# Reading a nanobody interface on a DUF503 protein

The target is a DUF503 domain-containing protein from Chloroflexota, or possibly one domain of it: MIVSVCKLFLILPSRSLKDKRRIVRSLTEKAASRFRISVSEVDSNDVPAAAVIGMSSVSSESRHANSIIDRAIEFIQAERPDIEMMDVERETLTGF

The starting binder is a nanobody, numbered sequentially along its chain: EVQLVESGGGLVQAGGSLRLSCVASGITLSNKLNAWYRQPPGNERDWVATIFRDRTFYADSVKGRFTVSRDNAKNTLYLQMNSLEPEDTATYYCWDFELDIWGQGTLVTVSS

The predicted pose of the binder on its target:
């Protein structure tokens, strides 16, 4: 069993905490639905302008699990081109 | 080694002013996302203010009274606190988004 995980460090065009939460909820719900993966804001840093999004996919093959995460990242950038992606941390978990 | 060190806290009467400093070492603050948080006695840590590039953001409870700024030459984040109220009594922390690191905090006590 292979699990592909990532953390996305995002800078948002939000002007308030309410605006940030709306943007993050929309992105996470759409990505989770589109790719059938787990997507969530993973650090409770209640600040405007920033979010950390966690994503995970499961497969029997690491190439497939990683490909789903790659496509989800591309989807987020295409859905919100006004978001800046500062950093991406990734890991492939094996041995399950 | 990366570190954030807050200073400038103290005892002040209601209506007074304080300026907090957060000096960074091992990281350059210029154009980074940094925030001030506060933890009132016996309560959870609350967001106060954020600075990113030329954008600033404030919690509703401090808007118009507090100003966050940065001096890039001194690698220092500031929080100017005016019209202080007893409800502002807390330990104040600075925070860096990218590294998810915190300072040790500086205590602000506002008496009536």
């Amino acid at each position: 069993m292979i699990v592909s995980v990532c953390k996305l460090f995002l800078i948002l065009p939000s002007r308030s905490l309410k605006d940030k939460r709306r943007i993050v909820r929309s992105l996470t719900e759409k990505a989770a639905s589109r790719f059938r993966i787990s997507v969530s804001e993973v650090d409770s840093n209640d600040v405007p302008a920033a979010a950390v999004i966690g994503m995970s996919s499961v497969s029997s093959e690491s190439r497939h699990a990683n490909s789903i995460i790659d496509r989800a990242i591309e989807f987020i950038q295409a859905e919100r081109p006004d978001i800046e992606m500062m950093d991406v941390e990734r890991e492939t978990l094996t041995g399950f | 080694e990366v570190q954030l060190v807050e200073s400038g806290g103290g005892l002040v009467q209601a209506g007074g002013s304080l300026r907090l400093s957060c000096v960074a070492s091992g990281i350059t603050l210029s154009n980074k996302l940094n925030a001030w948080y506060r933890q009132p006695p016996g309560n959870e840590r609350d967001w106060v203010a954020t600075i990113f590039r030329d954008r600033t953001f404030y919690a509703d409870s401090v808007k118009g009274r507090f100003t966050v700024s940065r001096d890039n030459a001194k690698n220092t984040l500031y929080l100017q606190m005016n019209s202080l109220e007893p409800e502002d009594t807390a330990t104040y922390y600075c925070w860096d988004f990218e590294l998810d690191i915190w300072g040790q905090g500086t205590l602000v006590t506002v008496s009536s």

The target site spans strands and loops. Its strands offer a hydrophobic patch of Phe9, Ile11, Ala50, Ala51, Val52 and Met86, along with acidic Glu84, Asp87 and Glu89. Its loops contribute Ser14, Arg15 and the stretch from Asp43 to Ala49.

All structures and binding effects here are computed predictions rather than experimental measurements. Each candidate changes binder residues in the parent, the best design so far, and is compared with it.

## L33V and F52L

Leu33 in CDR1 rests on target Ala49 and Ala50, and Phe52 in CDR2 on target Ile11. What happens when both shrink?

The candidate ranks far worse, with no reliable binding pose. Shorter side chains may leave gaps over this hydrophobic surface.

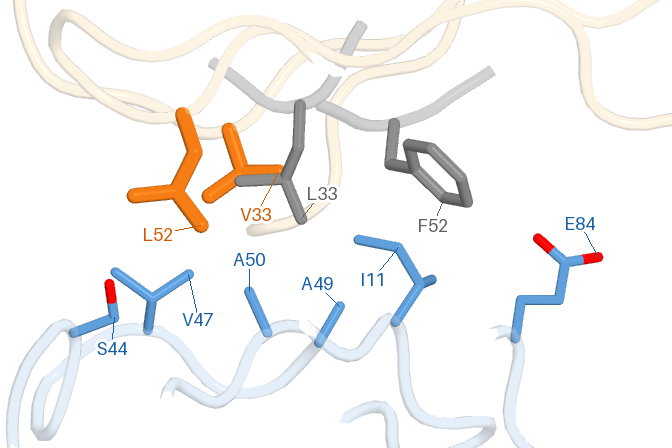
L33V and F52L near target Ile11, Ala49 and Ala50, with old side chains gray, new ones orange and target residues blue. Only one of the repeated predictions is pictured each time, with dashes for its possible hydrogen bonds; the text goes by what most predictions agree on, which may be fewer bonds.

## L33W and W95H

Can tryptophan replace Leu33 against the target's two alanines while histidine replaces CDR3's Trp95 against target Asn45 and Val47?

Computed binding goes down sharply, and the nanobody's placement becomes uncertain. Tryptophan may be too bulky at 33, or histidine too small and polar at 95.

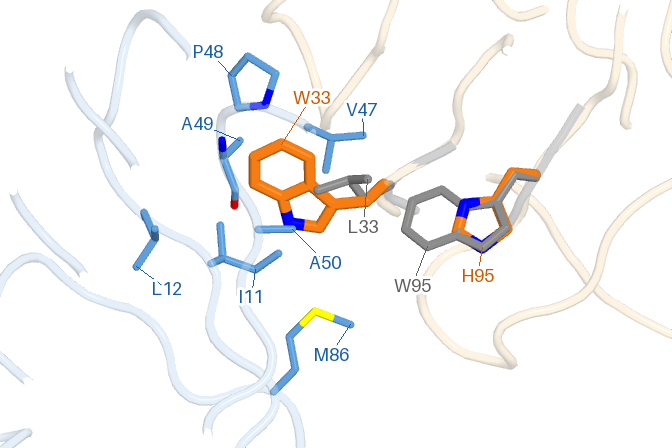
L33W and W95H overlaid on the parent's pose, near target Ile11, Val47 and Ala50.

## T50I, R55H and F57Y

In CDR2, Thr50 grazes target Val47 and Pro48, Arg55 hydrogen-bonds to the target's Leu12 backbone, and Phe57 lies against target Arg15, Pro48 and Ala49. How do isoleucine, histidine and tyrosine compare?

They are predicted to destabilize the complex severely. Without a dependable pose, contacts cannot explain why.

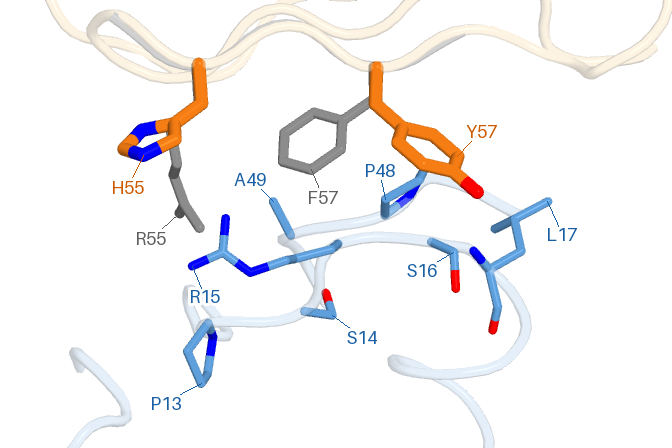
F57Y and R55H overlaid on the parent's pose, near target Ser14, Arg15 and Pro48.

## L33Y and F57W

Leu33 and Phe57 both touch target Ala49. What do larger aromatic side chains do here?

The pair is predicted to bind much more weakly, and no convincing pose emerges. Crowding is possible, as is the cost of burying tyrosine's hydroxyl.

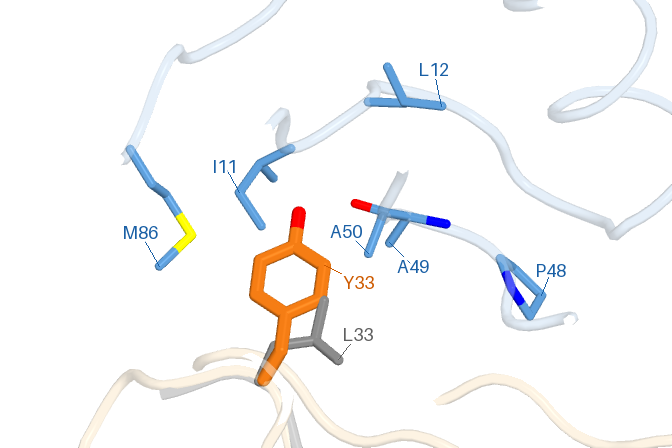
L33Y overlaid on the parent's pose, near target Ile11, Ala49 and Ala50.

## R55W, F57W and F97Y

Phe97 in CDR3 touches the target's whole hydrophobic patch. What if it gains a hydroxyl while tryptophans replace Arg55, at the target's Leu12 backbone, and Phe57, at target Arg15, Pro48 and Ala49?

This candidate ranks far worse and has no well-defined pose. Three established contacts change together, so none can be singled out.

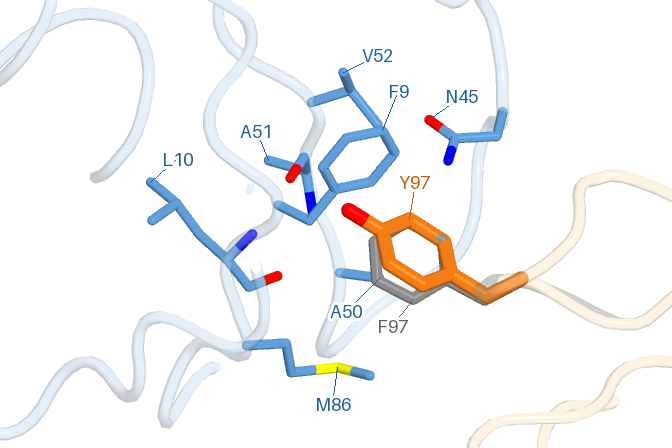
F97Y overlaid on the parent's pose, among target Phe9, Val52 and Met86.

## A35W, F52R and F57L

Ala35 in CDR1 brushes target Val47, Phe52 covers target Ile11, and Phe57 meets the target's loops. How do tryptophan, arginine and leucine fare in their places?

Computed binding drops steeply, leaving the pose unresolved. Plausible causes include too much bulk at 35 and a charge beside target Ile11.

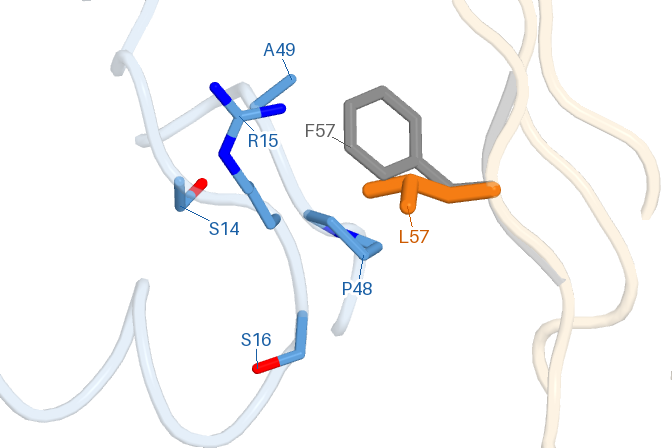
F57L overlaid on the parent's pose, near target Arg15, Pro48 and Ala49.

## L33F, F52Y and R55E

Leu33 and Phe52 contact the target's alanines and Ile11, while Arg55 reaches its backbone. What follows from phenylalanine, tyrosine and a charge reversal?

The combination is predicted to destabilize the complex greatly, with no trustworthy pose. Glutamate cannot donate hydrogen bonds as arginine does, but its effect is not isolated.

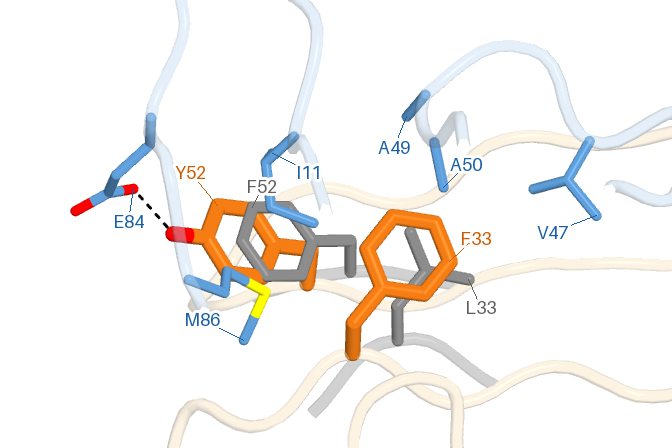
L33F and F52Y near target Ile11, Ala50 and Glu84.

## W95Y and F97I

Trp95 leans on target Asn45 and Val47, and Phe97 on the hydrophobic patch. Do smaller side chains suit CDR3?

The candidate ranks worse, and its docking is uncertain. Isoleucine stays hydrophobic but may not cover what a flat ring does, and tyrosine also offers less surface than tryptophan.

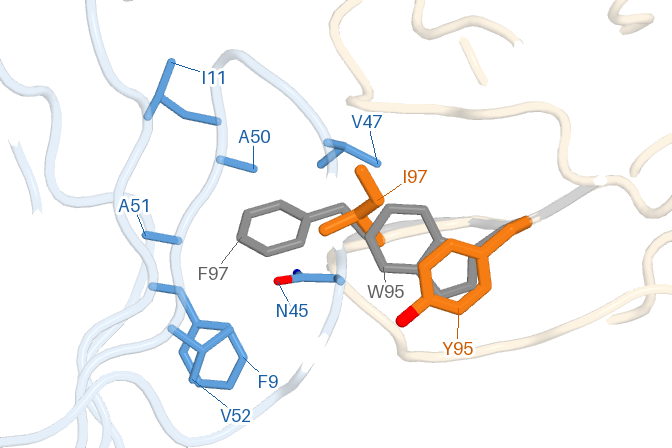
F97I and W95Y overlaid on the parent's pose, near target Phe9, Asn45 and Val47.

## F57M and F97Y

What if flexible methionine replaces Phe57 at the target's loops, and tyrosine replaces Phe97 on its hydrophobic patch?

Predicted binding is much weaker, with no settled pose. Both candidates carrying F97Y have fallen, which casts suspicion on the hydroxyl, although both also alter 57.

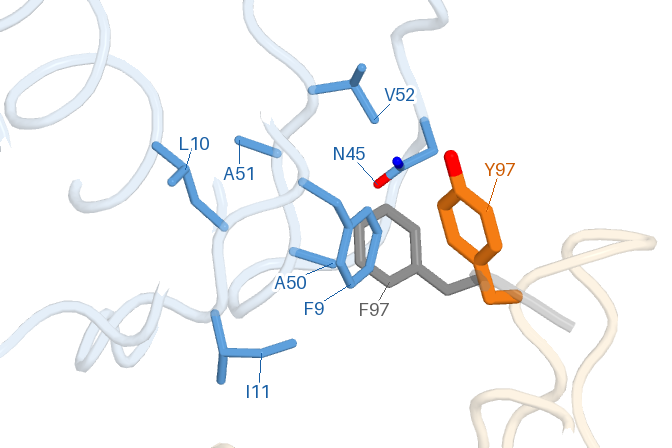
F97Y near target Phe9, Ile11 and Val52.

## F52Y and F57Q

Phe52 touches target Ile11, and Phe57 touches target Arg15, Pro48 and Ala49. How does making both more polar play out?

The candidate ranks far better and becomes the parent. Tyr52 keeps the Ile11 contact, adds target Met86 and hydrogen-bonds to target Glu84. Gln57 trades packing for a hydrogen bond to the target's Ser14 backbone.

Both new polar groups find partners, which probably helps, though the credit cannot be divided. F52Y also appeared in a much weaker candidate, so its company matters.

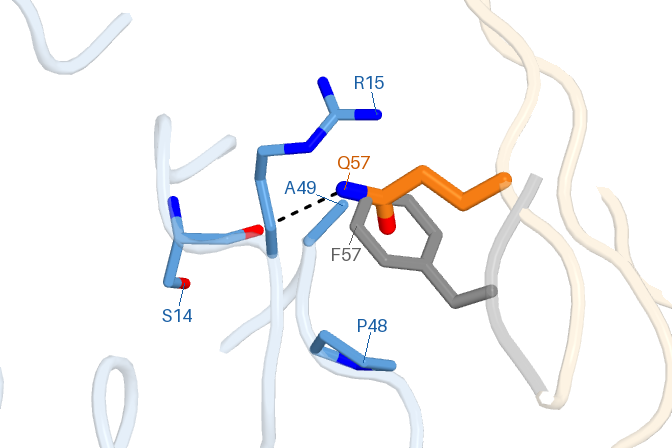
F57Q near target Ser14, Arg15, Pro48 and Ala49.

## L33F and E98R

In this parent, Leu33 touches target Ile11 and Ala50. CDR3's Glu98 contacts target Phe9 and Met86, close to the like charges of target Asp87 and Glu89. What do a ring at 33 and a positive charge at 98 bring?

Computed binding goes up, and both changes carry forward. Phe33 additionally reaches target Val47, Ala49 and Met86, while Arg98 forms salt bridges with both acids.

Broader packing and turning repulsion into attraction could each contribute. L33F fell earlier alongside R55E, when the binder still had Phe57 and Glu98, so it too appears to depend on context.

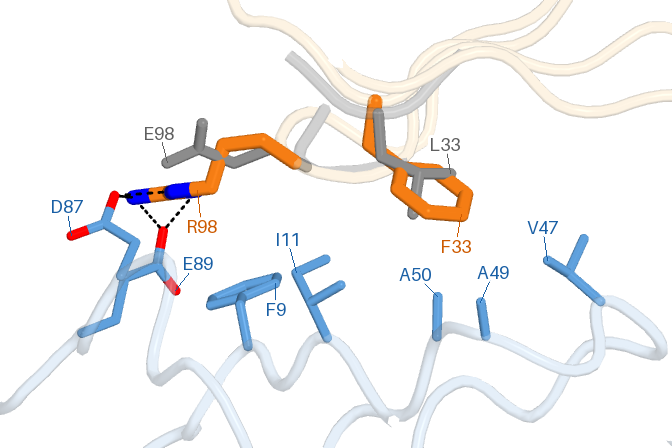
L33F and E98R near target Ile11, Ala50, Asp87 and Glu89.

## T28L, R55D and D100N

Arg55 now forms a salt bridge with target Glu84, while Thr28 in CDR1 and Asp100 in CDR3 have no lasting target contact. What comes of changing all three?

The result is predicted to bind more tightly and takes over as parent. Asp55 pairs with target Arg15, Asn100 just brushes target Asp43, and Leu28 makes no steady contact.

The new salt bridge may help, as may removing a negative charge near Asp43, but neither is tested alone.

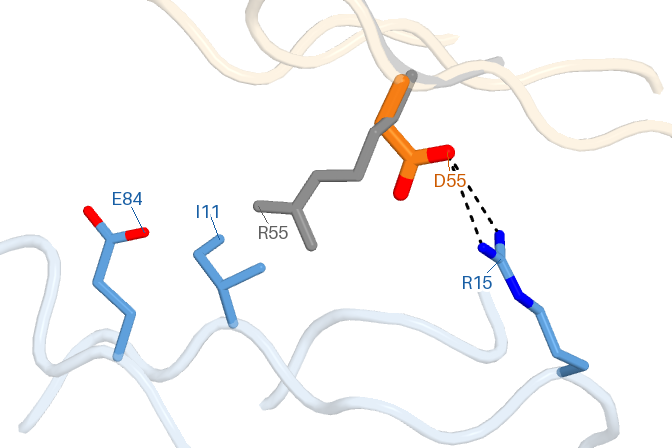
R55D near target Ile11, Arg15 and Glu84.

## Q57L and R98K

Gln57 now rests on target Arg15, and Arg98 bridges target Asp87 and Glu89. Can leucine and lysine do the same jobs?

They are predicted to destabilize the complex, so the parent stays. Yet Leu57 keeps Arg15 and adds target Pro48, and Lys98 retains both salt bridges. The contacts offer no clear explanation, though framework Tyr37 shifts from target Asp46 and Val47 to Asn45.

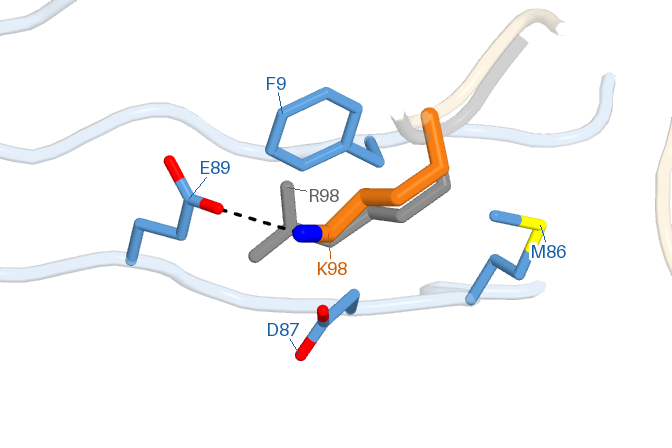
R98K near target Phe9, Met86, Asp87 and Glu89.

## Y52H, T56Q and F97N

Tyr52 contacts target Ile11 and Glu84, CDR2's Thr56 skims target Arg15, and Phe97 covers the hydrophobic patch. How do histidine, glutamine and asparagine serve?

Computed binding falls a long way, and no credible pose remains. Small, polar asparagine on a hydrophobic surface is the likeliest cause, though not the only candidate explanation.

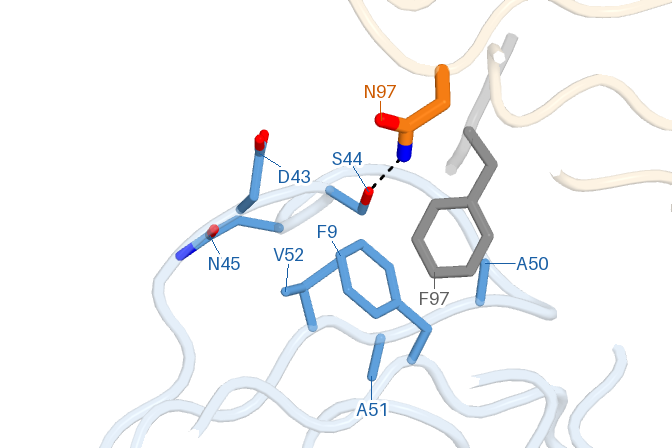
F97N near target Phe9, Ala50 and Val52.

## S30R and D55E

Ser30 in CDR1 has no steady target contact, and Asp55 pairs with target Arg15. Does arginine at 30, with a longer acid at 55, matter?

The candidate ranks about the same, and the parent is kept. Neither new side chain holds a target contact. Losing the Arg15 salt bridge at no evident cost suggests that it is dispensable, unless S30R compensates.

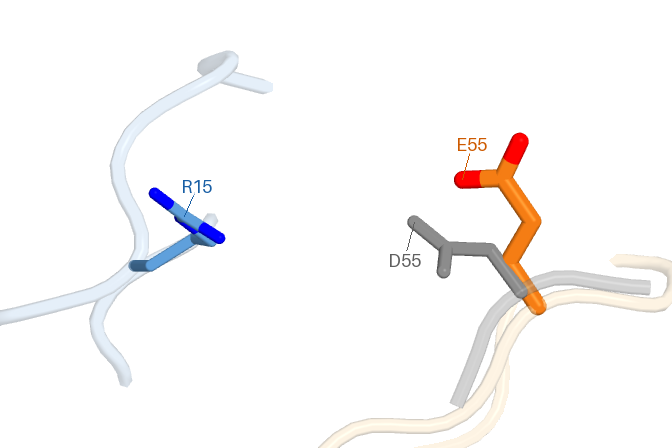
D55E near target Arg15.

## Y52H, D55T and F97Y

Tyr52 hydrogen-bonds to target Glu84, Asp55 pairs with target Arg15, and Phe97 spans the patch. What happens with histidine, threonine and tyrosine?

This candidate is predicted to bind far more weakly than the parent. His52 keeps its hydrogen bond to Glu84 but no longer packs against it, and Thr55 loses the salt bridge. Tyr97 hydrogen-bonds to the target backbone at Leu10 and Ala51 but gives up target Ile11.

The new hydrogen bonds may not repay the lost packing. That fits the earlier F97Y results, although this change never appears alone.

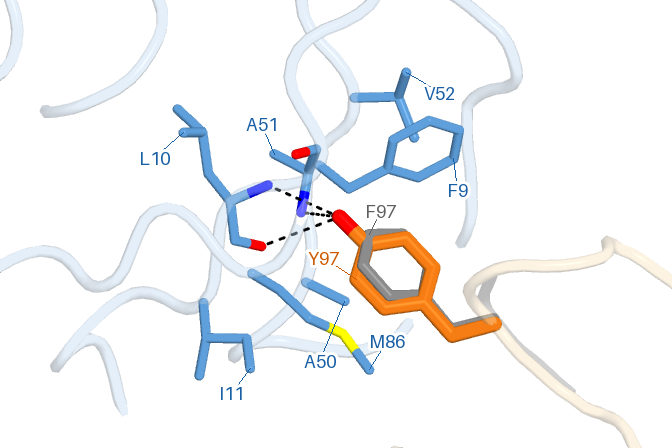
F97Y among target Phe9, Leu10, Ile11 and Ala51.

## What this target wants

The best design carries T28L, L33F, F52Y, R55D, F57Q, E98R and D100N. It ranks far better than the start and has a confidently predicted interface.

Its sequence is: EVQLVESGGGLVQAGGSLRLSCVASGILLSNKFNAWYRQPPGNERDWVATIYRDDTQYADSVKGRFTVSRDNAKNTLYLQMNSLEPEDTATYYCWDFRLNIWGQGTLVTVSS

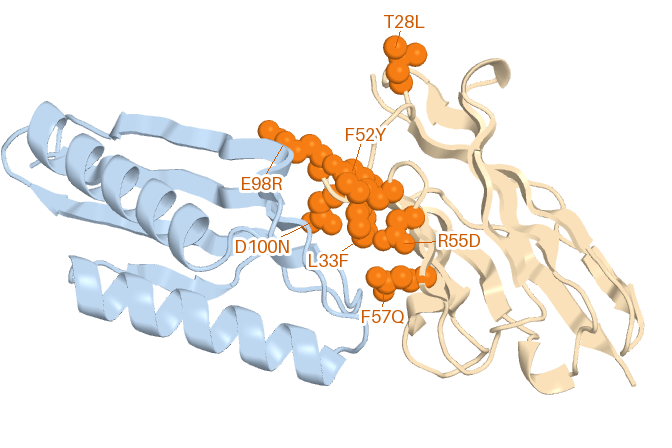
The whole final complex, with the target pale blue, the binder pale orange and side chains that differ from the start as orange spheres.

The predictions favor a hydrophobic center, with binder Phe97 on the patch around target Phe9 and Met86, and binder Phe33 over target Ile11, Val47, Ala49 and Ala50. Binder Trp95 and framework Tyr37 and Trp47 hold the target loop from Asn45 to Pro48.

Around that center, they favor polar groups with partners: binder Tyr52 and Arg53 at target Glu84, binder Arg98 at target Asp87 and Glu89, and binder Gln57 beside target Arg15. Position 55 appears to accept either acid in this setting.

The predictions argue against replacing Phe97 or Trp95, since every candidate that does so ranks lower, and against an acid at 98. Because changes always come in groups, these preferences are best supported in combination.